# Side-chain substitutions in a nanobody against a bacterial DUF4296 domain-containing protein

Target, a bacterial DUF4296 domain-containing protein: MKQMFFFALLAFGLSCSNQVVPKPDRVLSLDQMESIVYDMAVLNAAVAADRSQFKAQSITPLGYIYKKYEIDSTVYAQNDLYYASKPLEYEVIYRRVEKRLQALKTTYDQAAKASSALE

Starting nanobody binder (both chains are numbered sequentially): EVQLVESGGGLVQAGGSLRLSCAASGFTSSPLATTWYRQAPGKEREWVAAILITDMIMYADSVKGRFTISRDNSKNTVYLQMNSLKPEDTAVYYCNVIPLTRTPSKNKYWGQGTQVTVSS

Backbone model:
Amino acid sequence: MKQMFFFALLAFGLSCSNQVVPKPDRVLSLDQMESIVYDMAVLNAAVAADRSQFKAQSITPLGYIYKKYEIDSTVYAQNDLYYASKPLEYEVIYRRVEKRLQALKTTYDQAAKASSALE
Amino acid sequence: EVQLVESGGGLVQAGGSLRLSCAASGFTSSPLATTWYRQAPGKEREWVAAILITDMIMYADSVKGRFTISRDNSKNTVYLQMNSLKPEDTAVYYCNVIPLTRTPSKNKYWGQGTQVTVSS
Repeated sequence: MKQMFFFALLAFGLSCSNQVVPKPDRVLSLDQMESIVYDMAVLNAAVAADRSQFKAQSITPLGYIYKKYEIDSTVYAQNDLYYASKPLEYEVIYRRVEKRLQALKTTYDQAAKASSALE
Repeated sequence: EVQLVESGGGLVQAGGSLRLSCAASGFTSSPLATTWYRQAPGKEREWVAAILITDMIMYADSVKGRFTISRDNSKNTVYLQMNSLKPEDTAVYYCNVIPLTRTPSKNKYWGQGTQVTVSS
């Protein structure tokens, strides 16, 4: 009973202190992760705007991205988990993506306002 | 006001090539997507190819490897290079623009199209 309790405490401690996400077999760079997440966001927006056509062609954002970047769901999931375990780098990736998406939206909104003003 | 003008259609022998153009005017920025469609007599309009604002490109399986979509932002023009043309490619070809906006006008503009006829 005391040895079993001692093992349980050690397993808890080792589990907590060794909860380091394994490095993926194929590590995608921070720049590659940013490009993937950005392209995914744009593709999701395009699919949402014309869902029936993309469904008719069997085109999905994930499928397109896997082909473009020559990765599969395993490589992507391992890298996503890996970077999620690194809060500073994960924040950099998503902050850069958000900035790029906002720049795209702002450019379009300015164009829409200019067009409206000409009416 | 957005206007789309397709051009470059014509009569061509099977195995030949044509380059279609979709010239946009009234645009102030690149759209989210520019898409080519085609419609043969008595058939429903068929999606052919798309190019997104990020230059991501997609093709229908029936044209993959034969058709190439591209964009020249300096001319506000999207092209469809059609190689190895087949009689089955005979149709009126239309381009369409999908803007990135929360309040879309009827911004799926369809020009009058350009006729492509492929003889055997």

All structures and binding outcomes here were predicted by modelling, not measured.

## 1. Positions 30 and 54

The first mutant changed binder serine 30 to proline in CDR1 and threonine 54 to asparagine in CDR2. Ser30 had no stable contact, while Thr54 lay against target Tyr38 and Val42.

With these substitutions, the binder was predicted to bind better, and the mutant became the baseline. The binder shifted, Pro30 met target Lys105 and Tyr108, and Asn54 kept the threonine's contacts while hydrogen-bonding to target Asp39. An amide can donate a hydrogen bond to a carboxylate and proline offers a rigid nonpolar ring, so either may have helped.

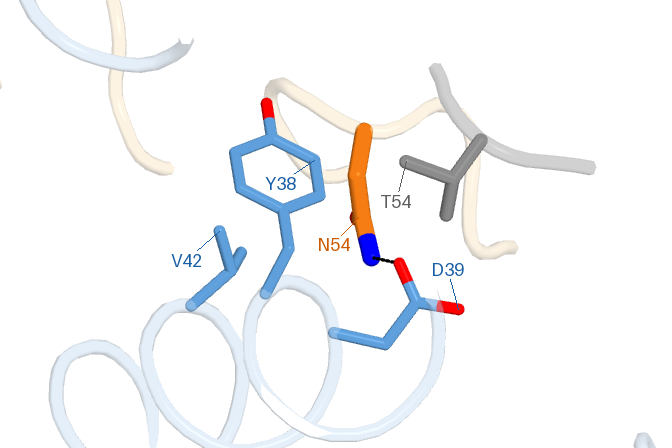
Threonine 54 to asparagine beside target Tyr38, Asp39 and Val42, with the old side chain gray, the new one orange and target residues blue. The close-ups each come from a single predicted structure, whose polar contacts are dashed; only those that persist from model to model count as bonds in the text.

## 2. Positions 29 and 52

Binder serine 29 went to valine and leucine 52 to phenylalanine. Ser29 had grazed target Tyr108, and Leu52 had rested on the helical target residues Val42, Leu43 and Ala46.

In the presence of this pair, predicted binding appeared greatly diminished. Val29 packed against target Thr107 and Tyr108, and Phe52 traded target Leu43 for Phe54. Binder Pro30 lost target Lys105 and Pro31 lost Tyr108, suggesting that the added bulk unsettled CDR1.

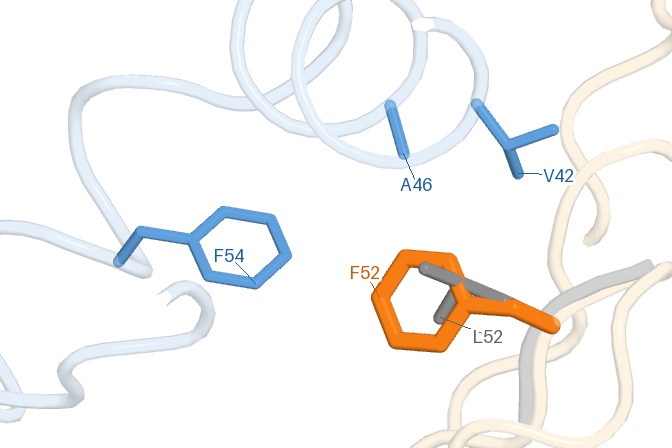
Leucine 52 to phenylalanine near target Val42, Ala46 and Phe54, with the old binder laid onto the new pose.

## 3. Positions 32, 104 and 105

This mutant changed binder leucine 32 to phenylalanine and, in CDR3, proline 104 to asparagine and serine 105 to threonine. Leu32 had contacted target Val42 and Ala45; the other two had only brushed target Ala49.

The variant's modelled engagement with the target likely faded sharply. Phe32 added target Ala46, but neither new CDR3 residue held a contact. The binder moved, and its Pro30, Pro31 and Ile53 each lost packing. The larger ring or the loss of a loop-stiffening proline could have been responsible.

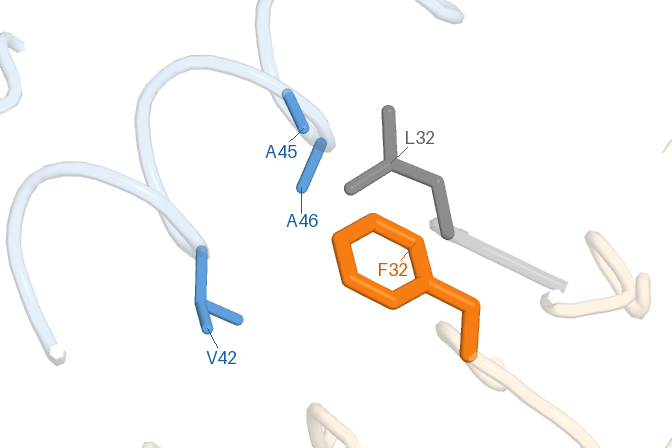
Leucine 32 to phenylalanine beside target Val42, Ala45 and Ala46.

## 4. Positions 98 and 105

In the binder's CDR3, isoleucine 98 became valine and serine 105 became glutamate. Ile98 had leaned on target Ala49, which Ser105 scarcely reached.

As for these substitutions, the computed binding ended up about as before, and the baseline stayed. Val98 still met Ala49, while Glu105 only skimmed target Ala48 and Ala49. The smaller branched residue apparently sufficed, and the new charge found no partner.

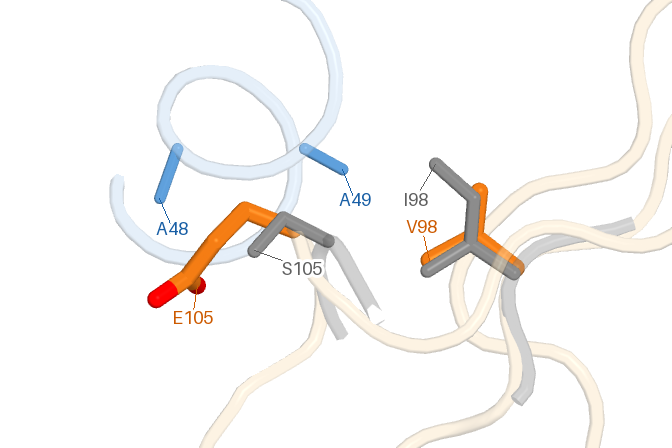
Isoleucine 98 to valine and serine 105 to glutamate near target Ala48 and Ala49.

## 5. Positions 33 and 58

Binder alanine 33 was changed to methionine and methionine 58 to phenylalanine. Ala33 had made no lasting contact, whereas Met58 had sat against target Phe54, Ile59 and Tyr64.

With both present, predicted binding appeared enhanced, and this mutant became the baseline. Met33 reached target Ala46 and Phe54, and Phe58 added target Leu43 to its predecessor's partners, although binder Leu32 lost Val42. The long, flexible methionine plausibly filled hydrophobic space that alanine had left empty, though its effect was not isolated.

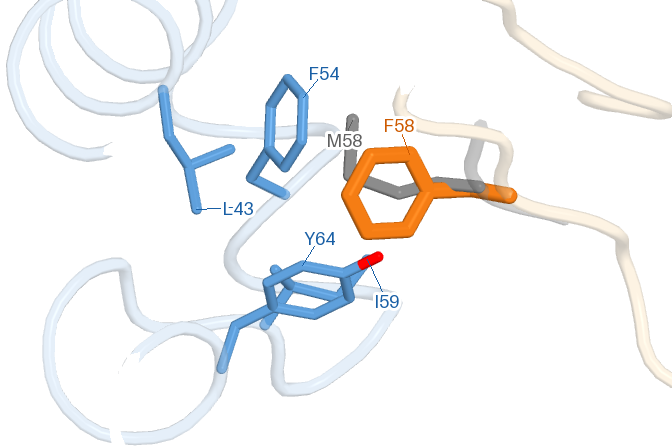
Methionine 58 to phenylalanine among target Leu43, Phe54, Ile59 and Tyr64.

## 6. Positions 32 and 108

The substitutions were binder leucine 32 to valine and lysine 108 to serine. Leu32 had covered target Ala45 and Ala46. Lys108, in CDR3, had formed a salt bridge with target Asp50 and a hydrogen bond to the backbone of Ala49.

This variant's predicted engagement likely weakened. Val32 only grazed target Val42 and Ala45, and Ser108 had no stable partner. Both side chains were probably too short to do their predecessors' work.

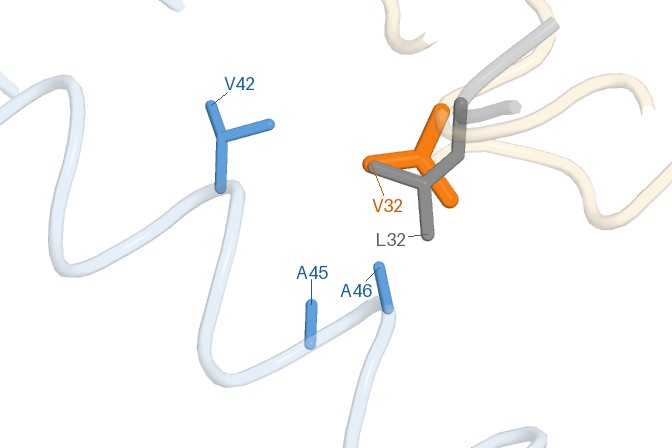
Leucine 32 to valine near target Val42, Ala45 and Ala46.

## 7. Positions 52 and 53

Binder leucine 52 again went to phenylalanine, now with isoleucine 53 to valine. Leu52 had touched target Val42, Leu43 and Ala46, and Ile53 had bridged target Val42 and Leu104.

The binder ended up with worse predicted binding. Both positions kept their partners, and Phe52 also reached target Phe54. However, binder Phe58 lost that same residue, and framework Tyr37 lost its hydrogen bond to target Asp50. The new ring may have gained its contact at its neighbors' expense.

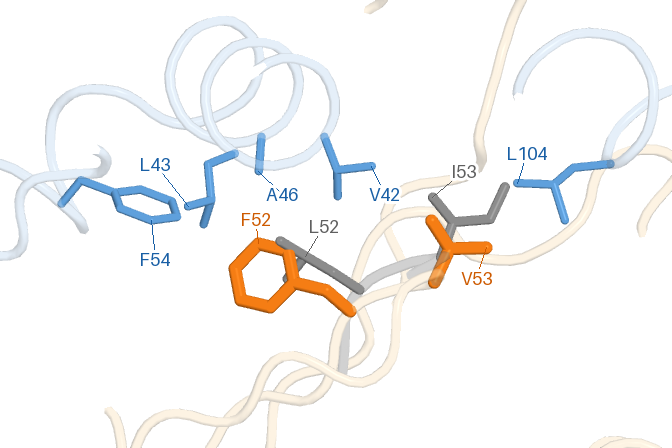
Leucine 52 to phenylalanine and isoleucine 53 to valine with target Val42, Leu43, Ala46, Phe54 and Leu104.

## 8. Positions 27 and 54

This mutant changed binder phenylalanine 27 to methionine and asparagine 54 to tyrosine. Phe27 had rested on target Tyr108; Asn54 had touched target Tyr38 and Val42 and hydrogen-bonded to Asp39.

In their presence, modelled binding appeared much reduced. Met27 made a backbone hydrogen bond to target Tyr108 in place of packing. Tyr54 contacted target Tyr38 and Leu104 but gave up Val42 and Asp39, and binder Met33 lost Ala46. A large ring probably fitted poorly where a compact residue had sat.

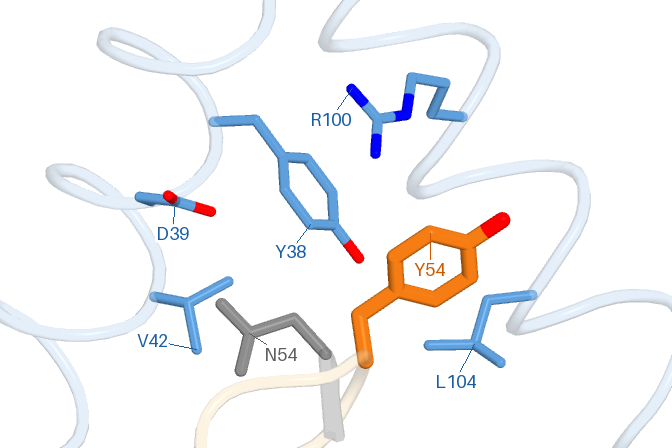
Asparagine 54 to tyrosine with target Tyr38, Asp39, Val42, Arg100 and Leu104.

## 9. Positions 28 and 32

Binder threonine 28 became serine and leucine 32 became tyrosine. Thr28 had lightly touched target Tyr108 and Asp109, while Leu32 had lain on target Ala45 and Ala46.

The variant's computed engagement likely declined. Ser28 just brushed target Ala111. Tyr32 kept both alanines, packed on target Val42 and hydrogen-bonded to its backbone, yet binder Met33 lost Ala46 and Ile53 lost Val42. Again, an aromatic ring seemed to crowd out existing contacts.

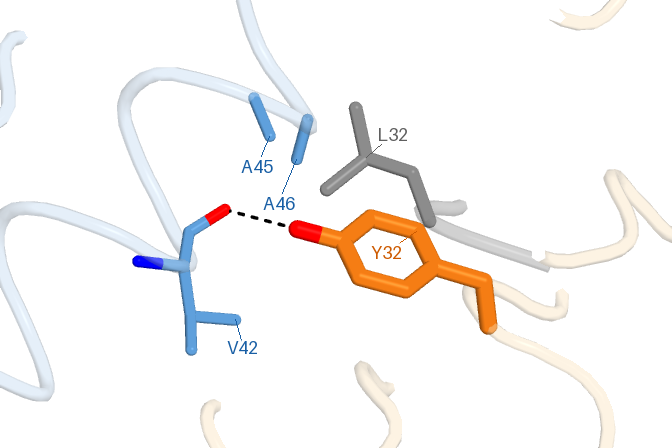
Leucine 32 to tyrosine beside target Val42, Ala45 and Ala46.

## 10. Positions 52 and 56

In the binder's CDR2, leucine 52 went to glycine and methionine 56 to phenylalanine. Leu52 had covered target Val42, Leu43 and Ala46, and Met56 had met target Asp39, Leu43 and Tyr64.

As for this pair, the binder was predicted to bind worse. Gly52 made no stable contact, Phe56 exchanged target Asp39 for Val42, and binder Phe58 lost target Phe54. Removing the leucine side chain probably left a gap over the hydrophobic helix face.

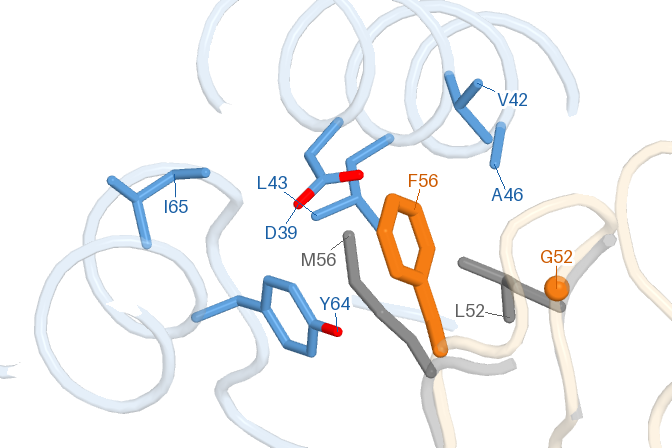
Methionine 56 to phenylalanine and leucine 52 to glycine with target Asp39, Val42, Leu43, Ala46, Tyr64 and Ile65.

## 11. Positions 28, 57 and 58

This mutant changed binder threonine 28 to aspartate, isoleucine 57 to valine and phenylalanine 58 back to methionine. Thr28 had skimmed target Tyr108 and Asp109, and Ile57 had grazed Tyr64. Phe58 had contacted target Leu43, Phe54, Ile59 and Tyr64.

With these in place, predicted binding appeared improved, and the mutant became the baseline. Val57 made a backbone hydrogen bond to target Tyr64, Met58 kept the ring's partners except Leu43, and binder Met56 gained Val42. Asp28 remained peripheral, near target Lys105. CDR2 may have settled more comfortably, even though binder Lys64 approached the like-charged target Lys67. The methionine's return also suggested that Met33 had mattered more than Phe58 in mutant 5.

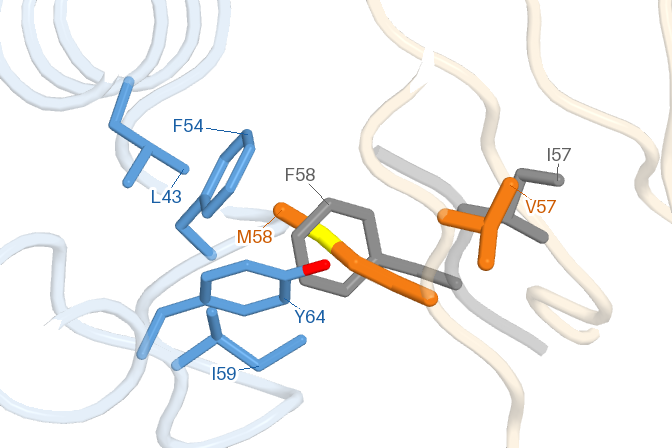
Phenylalanine 58 to methionine and isoleucine 57 to valine with target Leu43, Phe54, Ile59 and Tyr64.

## 12. Positions 28, 52 and 54

Binder aspartate 28 became phenylalanine, leucine 52 became isoleucine and asparagine 54 became aspartate. Asp28 had brushed target Lys105, Tyr108 and Asp109. Leu52 had lain on target Val42, Leu43 and Ala46, and Asn54 had engaged Tyr38, Asp39 and Val42.

This variant's modelled engagement likely faded. Phe28 only grazed target Tyr108, Ile52 touched target Ala46 and Phe54 but left Val42 and Leu43, and Asp54 lost stable contact. Isoleucine branches closer to the backbone than leucine, which may have spoiled the fit of CDR2.

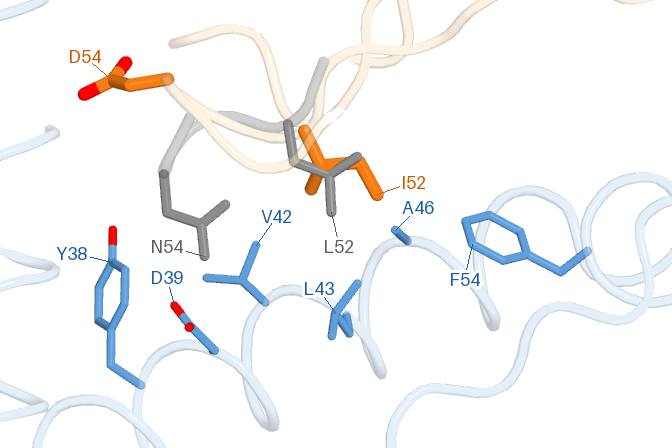
Leucine 52 to isoleucine and asparagine 54 to aspartate with target Tyr38, Asp39, Val42, Leu43, Ala46 and Phe54.

## 13. Positions 27 and 32

The substitutions were binder phenylalanine 27 to valine and leucine 32 to glutamine. Phe27 had made a backbone hydrogen bond to target Tyr108, and Leu32 had packed against target Ala45.

The binder ended up binding less well in the model. Val27 held no contact, Gln32 hydrogen-bonded to the Ala45 backbone instead of packing, and binder Pro30 lost target Lys105. Binder Asp28, Ser29 and Tyr37 gained contacts, but these apparently did not make up for the losses.

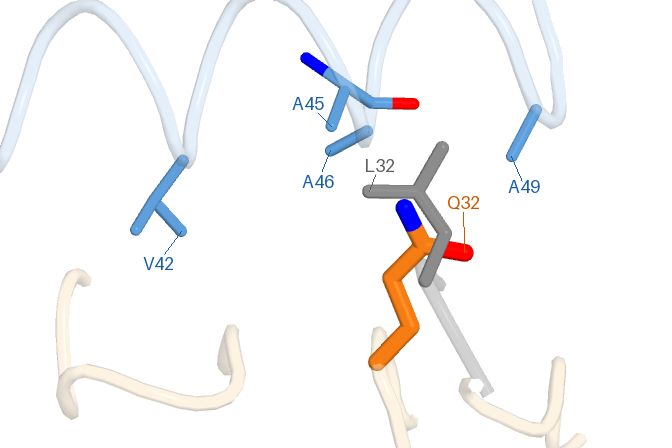
Leucine 32 to glutamine near target Val42, Ala45, Ala46 and Ala49.

## 14. Positions 30 and 54

Binder proline 30 returned to serine, and asparagine 54 went to aspartate. Pro30 had rested on target Lys105 and Tyr108, while Asn54 had touched target Tyr38 and Val42 and hydrogen-bonded to Asp39.

In the presence of both, predicted binding appeared essentially unaffected, and the baseline was retained. Ser30 kept target Tyr108 and hydrogen-bonded to the Leu104 backbone, while binder Phe27 lost its hydrogen bond. Asp54 preserved its packing despite sitting near the like-charged Asp39. Compact size may therefore have mattered more at position 54 than the amide's hydrogen bond.

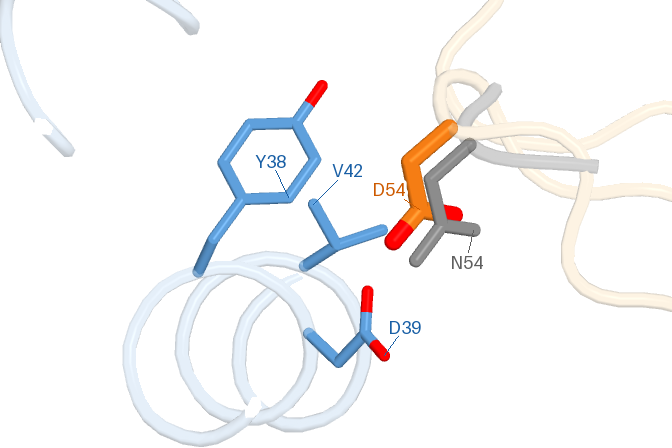
Asparagine 54 to aspartate beside target Tyr38, Asp39 and Val42.

## 15. Positions 32 and 98

This mutant changed binder leucine 32 to aspartate and isoleucine 98 to leucine. The old residues had contacted target Ala45 and Ala49, respectively.

Its predicted engagement with the target likely fell steeply. Leu98 still met Ala49, but Asp32 found no partner. The binder shifted, separating its Phe27 from target Tyr108 and its Pro30 from Lys105. The carboxylate was the likelier cause, since a nonpolar surface cannot replace the water that a charge gives up.

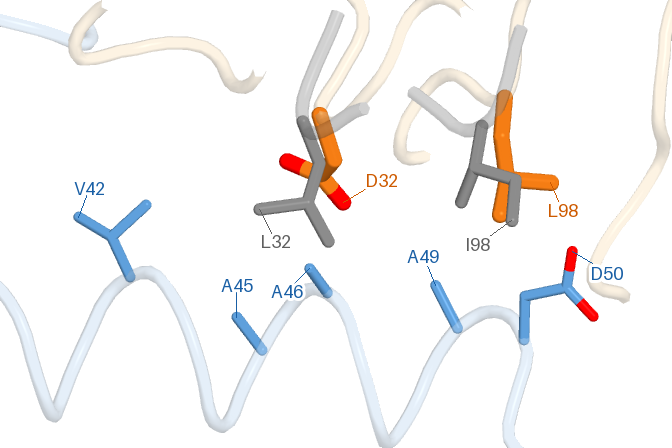
Leucine 32 to aspartate and isoleucine 98 to leucine with target Val42, Ala45, Ala46, Ala49 and Asp50.

## 16. Positions 27, 54 and 107

Binder phenylalanine 27 went to tryptophan, asparagine 54 to phenylalanine and asparagine 107 to leucine. Phe27 had hydrogen-bonded through the backbone to target Tyr108, Asn54 had engaged target Tyr38, Asp39 and Val42, and Asn107 had skimmed Ala49.

As for this combination, the computed binding ended up far worse. Trp27 packed on target Tyr108, and Leu107 made no stable contact. Binder Phe54 spread to target Leu43 and Tyr64 but could not hydrogen-bond to Asp39. The pose moved, with binder Leu52 and Met56 both losing Val42, so the ring probably displaced its neighbors.

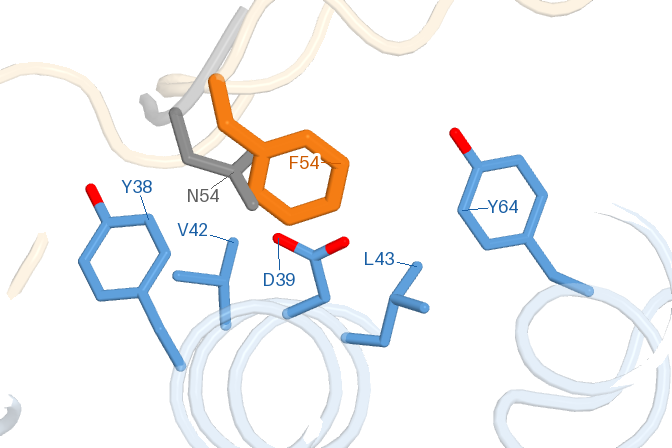
Asparagine 54 to phenylalanine among target Tyr38, Asp39, Val42, Leu43 and Tyr64.

## 17. Positions 102 and 108

In the binder's CDR3, arginine 102 became lysine and lysine 108 became histidine. Arg102 had only brushed target Ala49, while Lys108 had formed the salt bridge with target Asp50.

With these substitutions, modelled binding appeared little changed, and the baseline stayed. Lys102 held no contact, and His108 packed against Asp50 without a salt bridge. The ion pair thus seemed dispensable, at least when the replacement still reached the target.

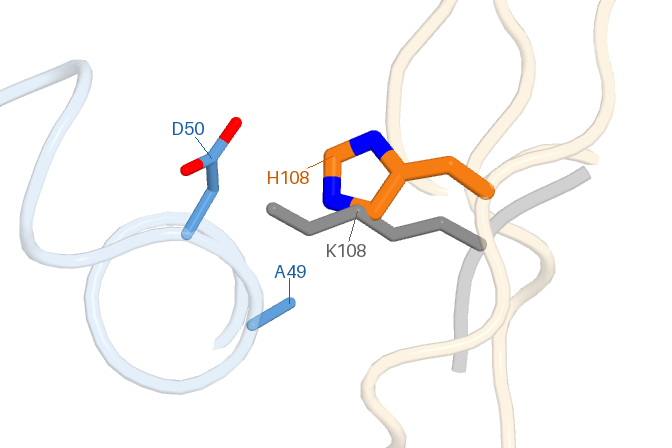
Lysine 108 to histidine near target Ala49 and Asp50.

## 18. Positions 30, 53 and 57

The mutant changed binder proline 30 to leucine, isoleucine 53 to valine and valine 57 to threonine. Pro30 had touched target Lys105 and Tyr108, Ile53 had touched Val42 and Leu104, and Val57 had made a backbone hydrogen bond to Tyr64.

Its predicted engagement likely remained steady, so the baseline was kept. Leu30 retained target Tyr108, Val53 and Thr57 preserved the old contacts, and binder Leu100 gained target Leu104. A backbone bond can survive a change of side chain, which probably explained the tolerance at 57. The tolerated Val53 also pointed to Phe52 as the problem in mutant 7.

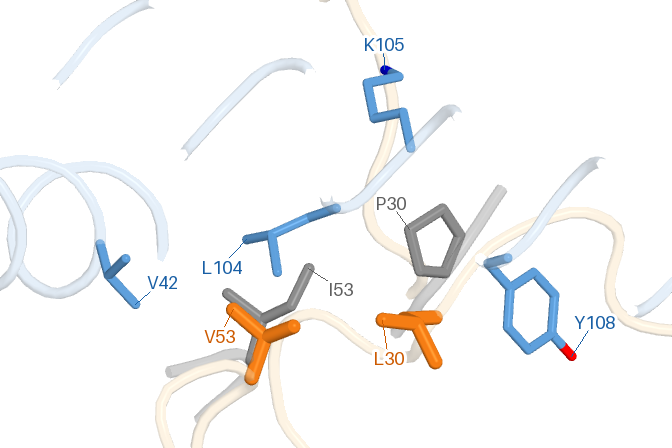
Isoleucine 53 to valine and proline 30 to leucine with target Val42, Leu104, Lys105 and Tyr108.

## 19. Positions 32 and 56

Binder leucine 32 went to glycine and methionine 56 to isoleucine. Leu32 had rested on target Ala45, and Met56 had stretched across target Asp39, Val42, Leu43 and Tyr64.

The binder ended up with much poorer predicted binding. Gly32 made no stable contact and Ile56 lost Val42, although binder Lys64 no longer sat near target Lys67. Lost hydrophobic packing, perhaps with a more flexible CDR1, was the likely cost.

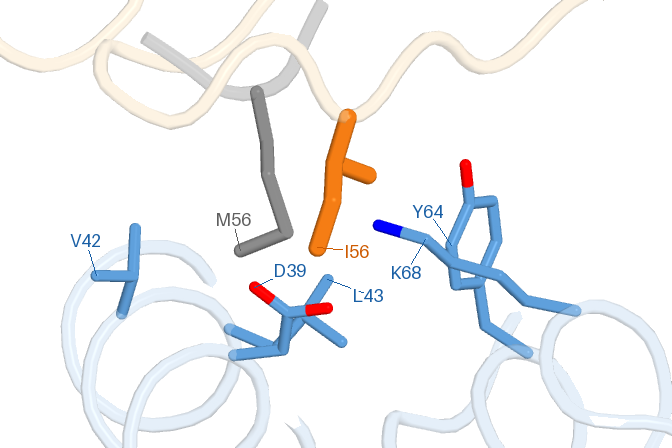
Methionine 56 to isoleucine with target Asp39, Val42, Leu43, Tyr64 and Lys68.

## What the predictions favored for this target

The best design was mutant 11, with a confidently modelled interface and far better predicted binding than the start. It carried threonine 28 to aspartate, serine 30 to proline, alanine 33 to methionine, threonine 54 to asparagine and isoleucine 57 to valine.

Final binder: EVQLVESGGGLVQAGGSLRLSCAASGFDSPPLMTTWYRQAPGKEREWVAAILINDMVMYADSVKGRFTISRDNSKNTVYLQMNSLKPEDTAVYYCNVIPLTRTPSKNKYWGQGTQVTVSS

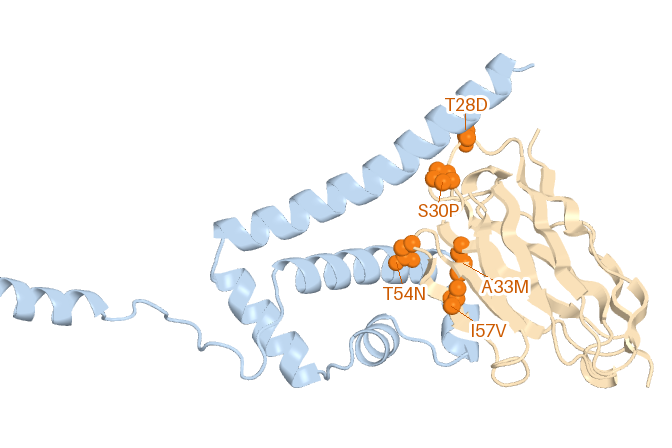
The final complex, with the target pale blue, the binder pale orange and side chains that differ from the start as orange spheres.

The predictions favored medium-sized aliphatic side chains over the target helix bearing Val42, Leu43, Ala45 and Ala46: leucine at binder positions 32 and 52, methionine at 33 and 56, and isoleucine or valine at 53. Every mutant that replaced either leucine fared worse, though each carried other substitutions too. Binder Met58 and framework Trp47 and Tyr37 covered the adjoining target surface of Gln53, Phe54, Gln57, Ile59 and Tyr64.

Binder position 54 suited a compact residue, with asparagine able to bond to target Asp39. Around target Tyr108, the models favored keeping binder Phe27 and accepted proline, serine or leucine at 30. CDR3 tolerated valine or isoleucine at 98 against target Ala49, and lysine or histidine at 108 against Asp50.

The predictions argued against aromatic rings at binder positions 32, 52 and 54, glycine at 32 or 52, and shortened or polar residues at 32. New contacts from a bulky side chain repeatedly came with losses among its neighbors, so the models favored filling empty space while leaving the existing packing intact.